The target is a thioredoxin-like fold domain-containing protein from unclassified Planctomycetota, possibly one domain of it, with this sequence: MTVAIFGKEDCQICKAARKKIAFFLGKWGLSGKVATKFYDMSTVDGMAEGAFHDVLEIPTTIIFAGEKSLARWEGKLPPSSELGAHLQNSLK

The binder is a 118-residue nanobody, which starts as: QVQLQESGGGLVQAGGSLRLSCAASGTSISDYNMGWYRQAPGKERELVAGINTGGIAVYADSVKSRFTISRDNAKNTVYLQMNSLKPEDTAVYYCAARYRGRLGWEYWGQGTQVTVSS

Backbone model:
Amino acid sequence: MTVAIFGKEDCQICKAARKKIAFFLGKWGLSGKVATKFYDMSTVDGMAEGAFHDVLEIPTTIIFAGEKSLARWEGKLPPSSELGAHLQNSLK
Amino acid sequence: QVQLQESGGGLVQAGGSLRLSCAASGTSISDYNMGWYRQAPGKERELVAGINTGGIAVYADSVKSRFTISRDNAKNTVYLQMNSLKPEDTAVYYCAARYRGRLGWEYWGQGTQVTVSS
């Protein structure tokens, strides 16, 4: 299970998204079970990843279970209720 | 199984041009994101250019404006046009493929040597 965050280091909303996801993973006891990955779109690798997932806005958050995409939020912070529903349902 | 075969490498003088080809077999590449990586001796493999299923391309800063990645889904082939070559471009060049929506590269070619002499 991976929560992927696409953004830039100097993007304040992207920083807020990373903090929010880290906070709720901790609150739900999932920090050791759910990985997070930040893709810095100011780098060629991050730009490529963004292009490969059709990222047009930042921040964009995608939840992966292995190779499968479960949920996606573009240009906004994931609502905590939706984030929790996807992460809890996927662990069932 | 998907297989990738690079061709078009060789020895070229600085300022010259080469076109690399990556022919795919075992599946259509139309659903695959494609990339070119290179690895010089003693260095880590690095992304040179990538192209998504819709034809959107990205480039490393070191090759931007000199290299062009393109895809021909009808020929099941990806190209890397390399212009204004420099000795620093000397490396083994690898083609890579990943199914759309995946996080990692699934298939790699064996590589083709590009050597740029001063």
């Amino acid at each position: 299970m991976t929560v992927a965050i696409f953004g830039k280091e100097d993007c304040q909303i992207c920083k807020a998204a990373r903090k929010k996801i880290a906070f709720f993973l901790g609150k739900w006891g999932l920090s050791g079970k759910v990985a997070t990955k930040f893709y810095d779109m100011s780098t060629v690798d991050g730009m490529a990843e963004g292009a490969f997932h059709d990222v047009l806005e930042i921040p964009t958050t995608i939840i992966f279970a292995g190779e499968k995409s479960l949920a996606r939020w573009e240009g906004k912070l994931p609502p905590s209720s939706e984030l929790g529903a996807h992460l809890q349902n996927s662990l069932k | 199984q998907v297989q990738l075969q690079e061709s078009g490498g060789g020895l070229v003088q600085a300022g010259g041009s080469l076109r690399l080809s990556c022919a795919a077999s075992g599946t259509s590449i139309s659903d695959y994101n494609m990339g070119w990586y290179r690895q010089a001796p003693g260095k880590e493999r690095e992304l040179v250019a990538g192209i998504n299923t819709g034809g959107i391309a990205v480039y490393a800063d070191s090759v931007k404006s000199r290299f062009t990645i393109s895809r021909d889904n009808a020929k099941n082939t990806v190209y890397l046009q390399m212009n204004s070559l420099k000795p620093e471009d000397t490396a083994v060049y690898y083609c890579a493929a990943r199914y759309r929506g995946r996080l990692g590269w699934e298939y790699w070619g064996q590589g083709t040597q590009v050597t740029v002499s001063s």

The site centres on a helical stretch of the target, where nonpolar V44, M47, A48, A51 and F52 alternate with D45, E49 and H53. Strands and loops add residues such as F64 and E67. Numbering is sequential along each chain and follows no antibody scheme. Every structure and change in binding described here is a computed estimate, plausible perhaps, but never measured.

## Mutant 1: R98G

In CDR3, R98 forms a salt bridge with target E49, lies against F52 and hydrogen-bonds to H53. With glycine there, the design ranks worse. The backbone of binder G104 picks up target E49, but this apparently cannot replace the arginine's three interactions.

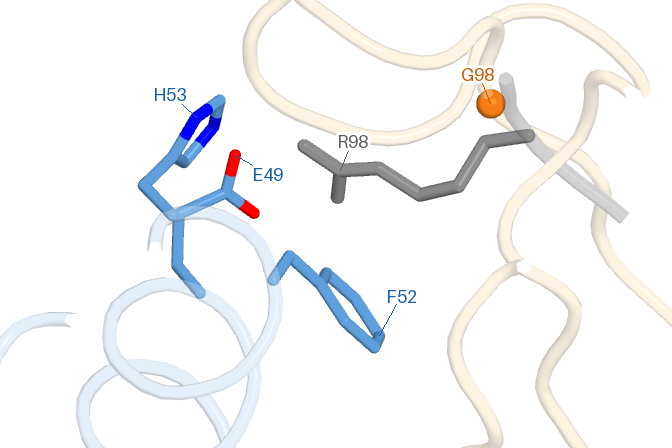
R98G beside target E49, F52 and H53, with the old side chain gray, the new residue orange and the target blue. Each close-up shows one of several predicted models, with close polar atoms joined by dashes; the text goes by what most predictions agree on, which may be fewer bonds.

## Mutant 2: I51F/N52M

In CDR2, I51 grazes target F52, while N52 rests on that ring and hydrogen-bonds to the backbone of target A51. Predicted affinity decreases sharply, and no reliable binding mode emerges. Methionine cannot supply the hydrogen bond, though the bulkier F51 may also be responsible.

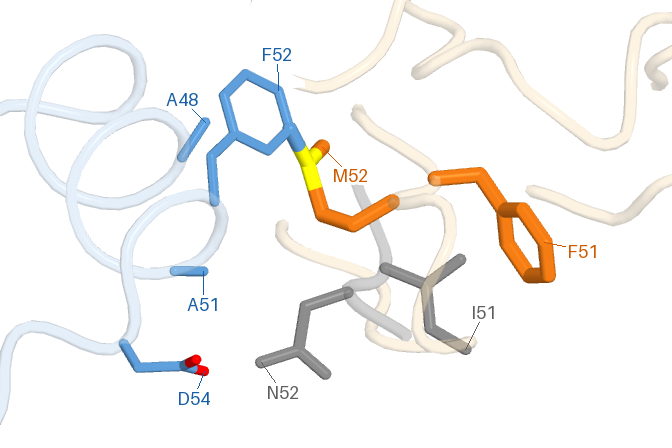
I51F/N52M with target A48, A51, F52 and D54.

## Mutant 3: N33L/V58S

N33 in CDR1 touches target F52, and V58 in CDR2 covers target M47 and A48. This mutant is a far poorer predicted binder, with an uncertain placement. Serine may cover the nonpolar patch badly, or leucine may fit badly beside the ring.

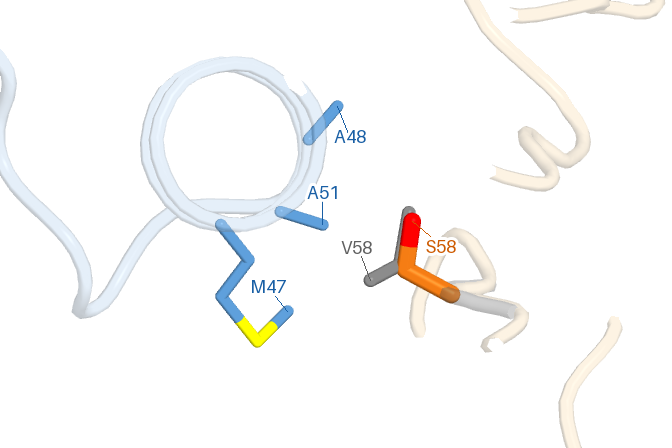
V58S, overlaid on the incumbent's pose, with target M47, A48 and A51.

## Mutant 4: Y59T/G101M

Y59 in CDR2 brushes target V44 and M47, while G101 in CDR3 skirts target F52, H53, F64 and E67. The ranking hardly moves, so the starting design remains the incumbent, the best so far. M101 settles against target H53 and D54, but added contact brings no net gain.

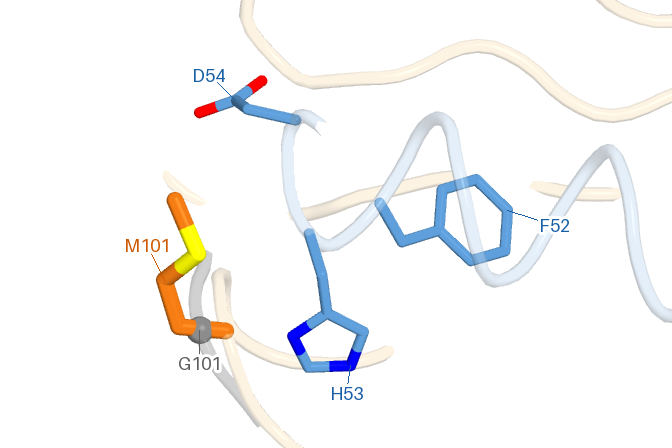
G101M with target F52, H53 and D54.

## Mutant 5: Y59H

Y59, at the edge of target V44 and M47, now changes alone. Predicted affinity increases, and Y59H is carried forward. The histidine only grazes V44, so its contacts do not explain the gain.

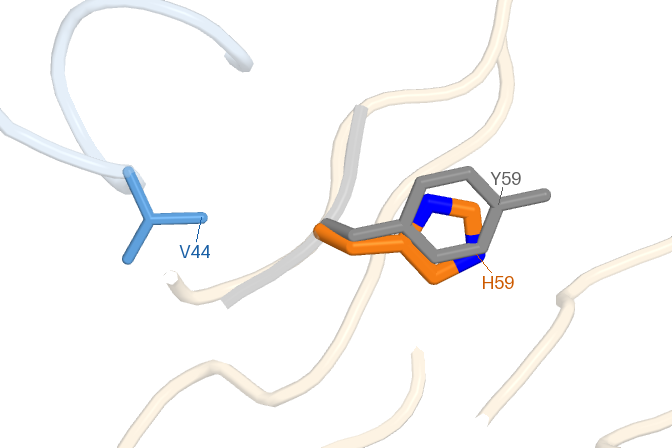
Y59H beside target V44.

## Mutant 6: I56P

I56 in CDR2 makes marginal contact with target A51. The proline mutant ranks about level with the incumbent and is not kept. P56 has no lasting partner, while binder N52 gains a hydrogen bond to target D54. The isoleucine seems to contribute little.

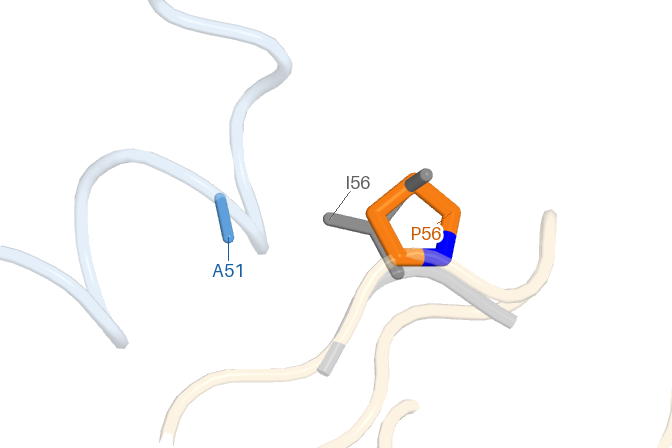
I56P beside target A51.

## Mutant 7: H59N

H59 lightly touches target V44. Asparagine makes a poorer predicted binder. It grazes the same residue, but the binder's framework L47 loses contact with target D45, suggesting an indirect effect.

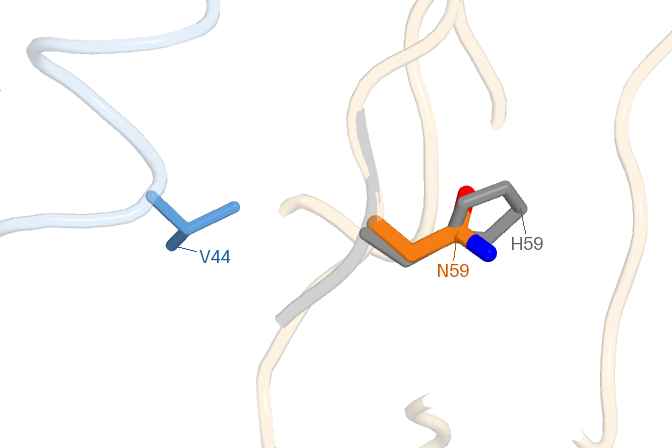
H59N beside target V44.

## Mutant 8: G54N/R98Q

G54 in CDR2 has no steady partner, whereas R98 pairs with target E49 and leans on F52. The modelled interface deteriorates. N54 stays unengaged, Q98 hydrogen-bonds to E49, and binder N52 loses its bond to target A51. New contacts elsewhere probably fail to repay the lost charge pair and packing.

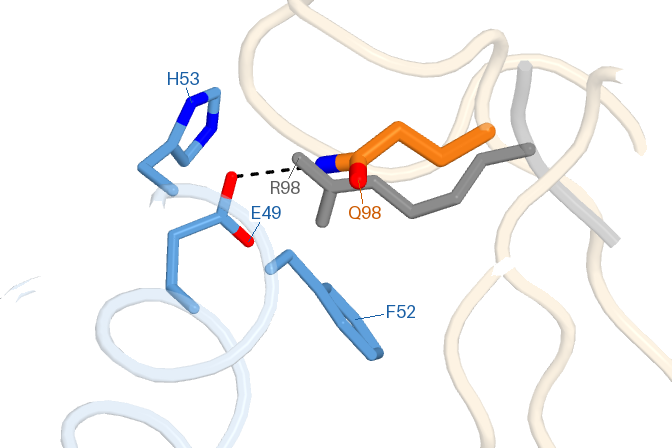
R98Q with target E49, F52 and H53.

## Mutant 9: H59Y/G101E

H59 borders target V44, and G101 borders target H53, F64 and E67. The pair ranks worse. Both new residues remain peripheral, and binder L47 again leaves target D45. Undoing Y59H may suffice to explain this, though a glutamate near E67 could add repulsion.

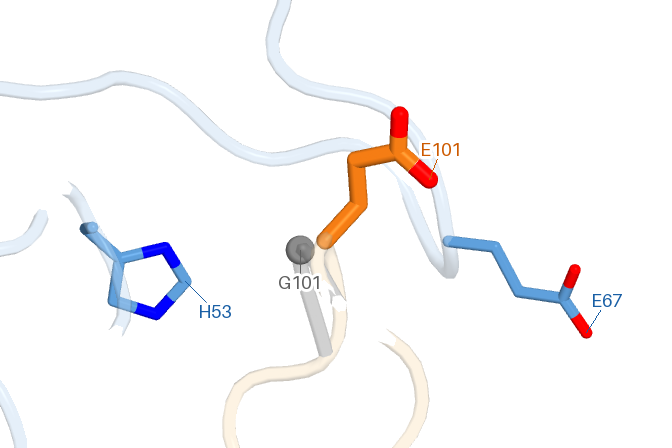
G101E with target H53 and E67.

## Mutant 10: M34F/W105Y

M34 in CDR1 scarcely reaches target F52, while W105 in CDR3 presses against it. The result is a better predicted binder and the new incumbent. F34 and Y105 keep much the same contacts, and binder L103 loses one with target Y39, leaving the gain unexplained.

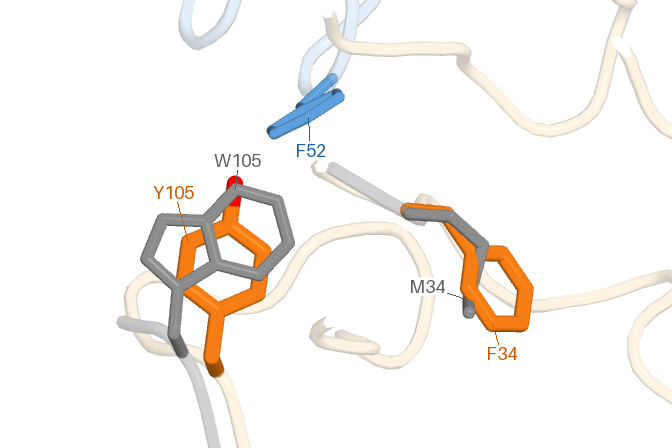
M34F/W105Y around target F52.

## Mutant 11: G54R/G104T

G54 makes no stable contact, and G104 in CDR3 only skims target E67. The modelled interface improves, and both mutations are kept. R54 forms a salt bridge with target D54, and T104 hydrogen-bonds to E67. Each gives an acidic loop residue a complementary partner, so either or both may account for the gain.

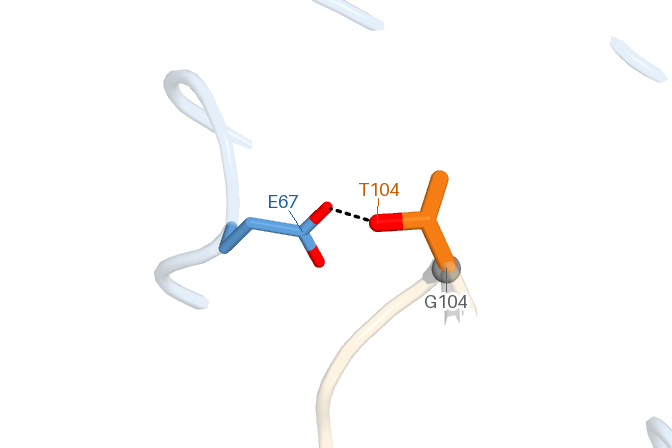
G104T beside target E67.

## Mutant 12: N33E/L103Y

N33 sits against target F52. L103 in CDR3 contacts target T2 and F64, with a backbone hydrogen bond to E67. Predicted affinity decreases steeply, and the complex cannot be modelled with confidence. A charge beside F52 or an oversized ring near F64 could be the cause.

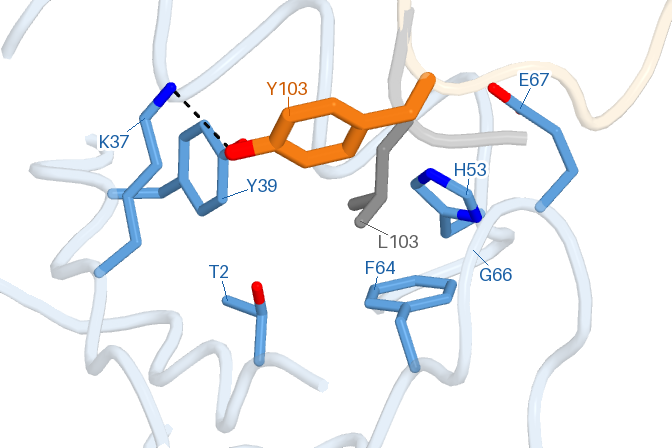
L103Y with target T2, K37, Y39, H53, F64, G66 and E67.

## Mutant 13: N33R/R98H

N33 and R98 both flank target F52, and R98 also holds E49 and H53. This mutant ranks far worse and has no dependable pose. Histidine, short and mostly neutral, probably loses the salt bridge, while R33 may crowd the ring.

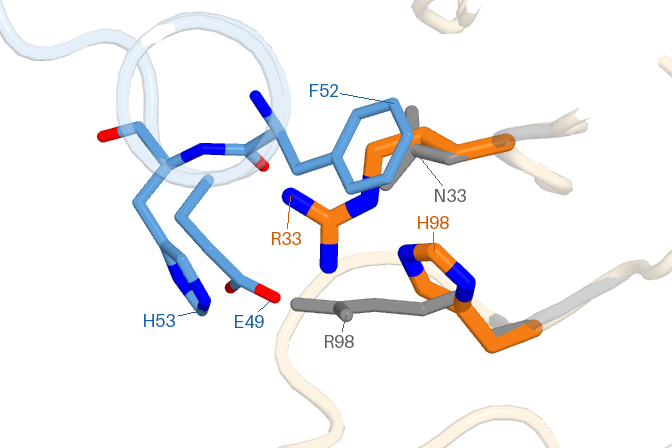
N33R/R98H, overlaid on the incumbent's pose, with target E49, F52 and H53.

## Mutant 14: R102L/Y105W

R102 in CDR3 lies along target E67 and bonds to H53 through its own backbone, while Y105 meets target F52. Predicted affinity is essentially unchanged, and the incumbent stays. Both replacements preserve these contacts, although binder R98 loses its bond to H53. A backbone bond needs no particular side chain, which may explain the tolerance at 102. The harmless return of tryptophan also cautions against crediting W105Y alone for the earlier gain.

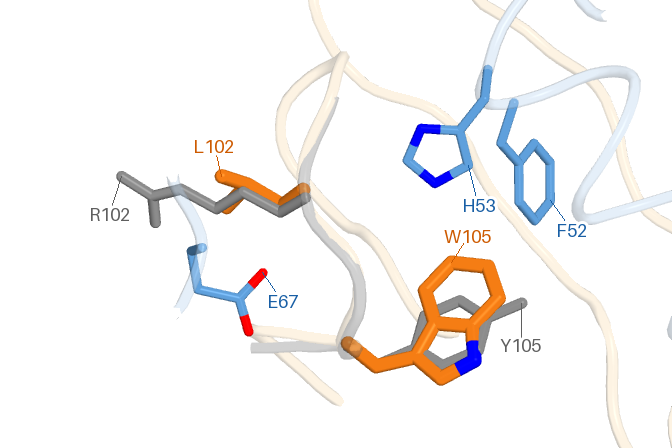
R102L/Y105W with target F52, H53 and E67.

## Mutant 15: R98Y

R98, the partner of target E49, F52 and H53, changes alone. The modelled interface deteriorates severely, leaving no credible pose. Tyrosine could in principle pack against F52, but it lacks the charge and flexible reach that this position seems to need.

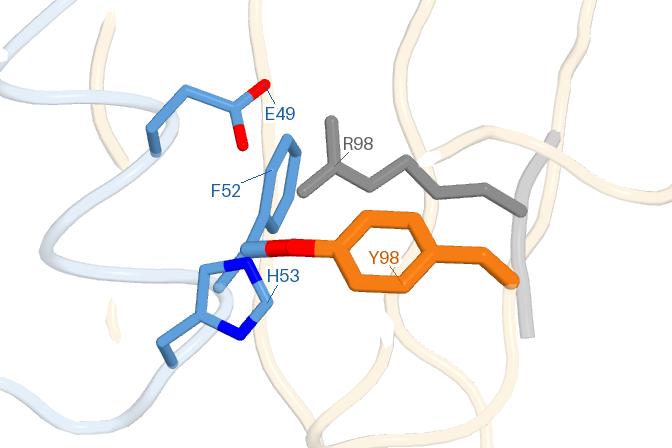
R98Y with target E49, F52 and H53.

## Mutant 16: N33Y/L103V

N33 adjoins target F52, and L103 engages target T2, F64 and E67. A much poorer predicted binder results, its orientation unresolved. Tyrosine may be too large at 33, or valine too short at 103.

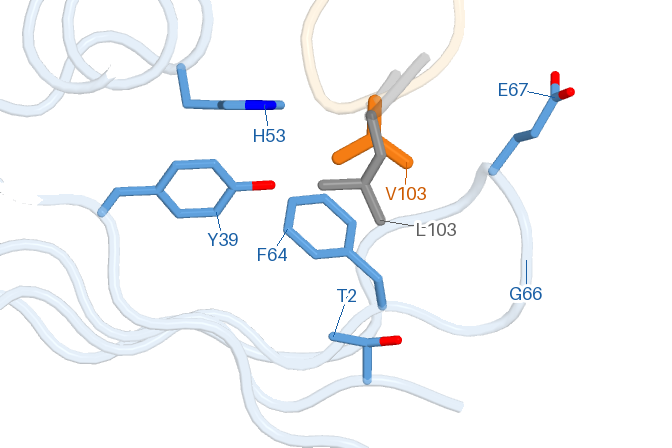
L103V with target T2, Y39, H53, F64, G66 and E67.

## Mutant 17: G50K/R98L

G50 in CDR2 just reaches target F52, and R98 spans target E49, F52 and H53. The design ranks far worse and cannot be placed reliably. Leucine can make neither of arginine's polar interactions, and lysine may find no room against the helix.

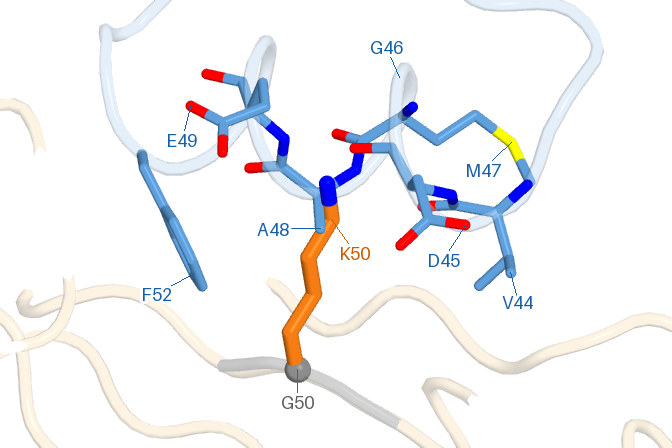
G50K, overlaid on the incumbent's pose, with target V44 to E49 and F52.

## Mutant 18: F34E/R98F

F34 lies at the fringe of target F52, which R98 contacts along with E49 and H53. Predicted affinity decreases greatly, with no trustworthy pose. Phenylalanine cannot form the salt bridge, and glutamate at the normally inward-facing position 34 may disturb the nanobody's core.

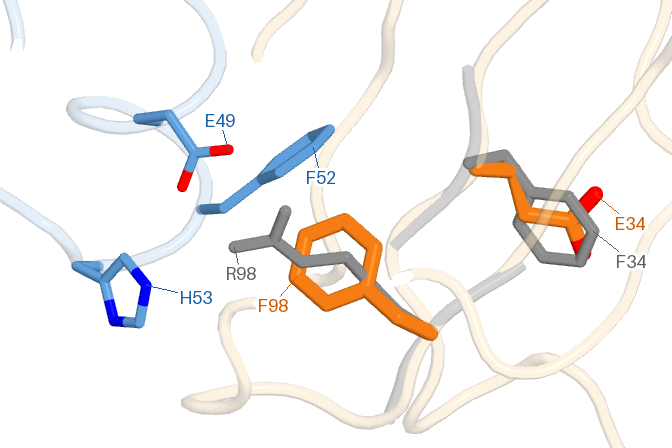
F34E/R98F, overlaid on the incumbent's pose, with target E49, F52 and H53.

## What the target wants

The best design is mutant 11, which carries M34F/G54R/Y59H/G104T/W105Y. It ranks far better than the start and has a confidently predicted interface.

Its sequence is: QVQLQESGGGLVQAGGSLRLSCAASGTSISDYNFGWYRQAPGKERELVAGINTRGIAVHADSVKSRFTISRDNAKNTVYLQMNSLKPEDTAVYYCAARYRGRLTYEYWGQGTQVTVSS

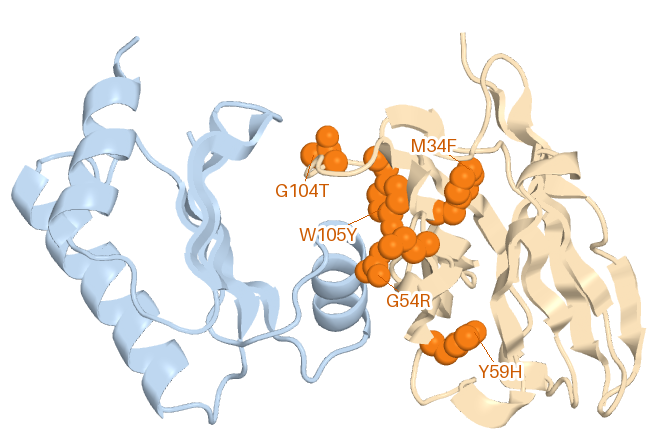
The final complex, target pale blue and binder pale orange, with side chains that differ from the start as orange spheres.

The predictions favor a binder that surrounds target F52, here with N33, N52, R98 and an aromatic residue at 105. Arginine at 98, which also pairs with target E49, is the clearest preference, since every mutant replacing it ranks worse. The case for N33 and N52 is less certain, because neither changes alone.

Around this centre, the favored design sets nonpolar L47, V58 and A60 against target V44, M47 and A48, and L103 against target F64. At the rim, the predictions favor a cation at 54 together with a hydrogen-bond donor at 104, facing target D54 and E67. They also prefer H59 and the F34/Y105 pair, for unclear reasons, while positions 56 and 102 appear tolerant. They disfavor losing R98 and, on the evidence of double mutants only, adding bulk or charge at binder positions 33, 50 and 52, close to the target's central phenylalanine.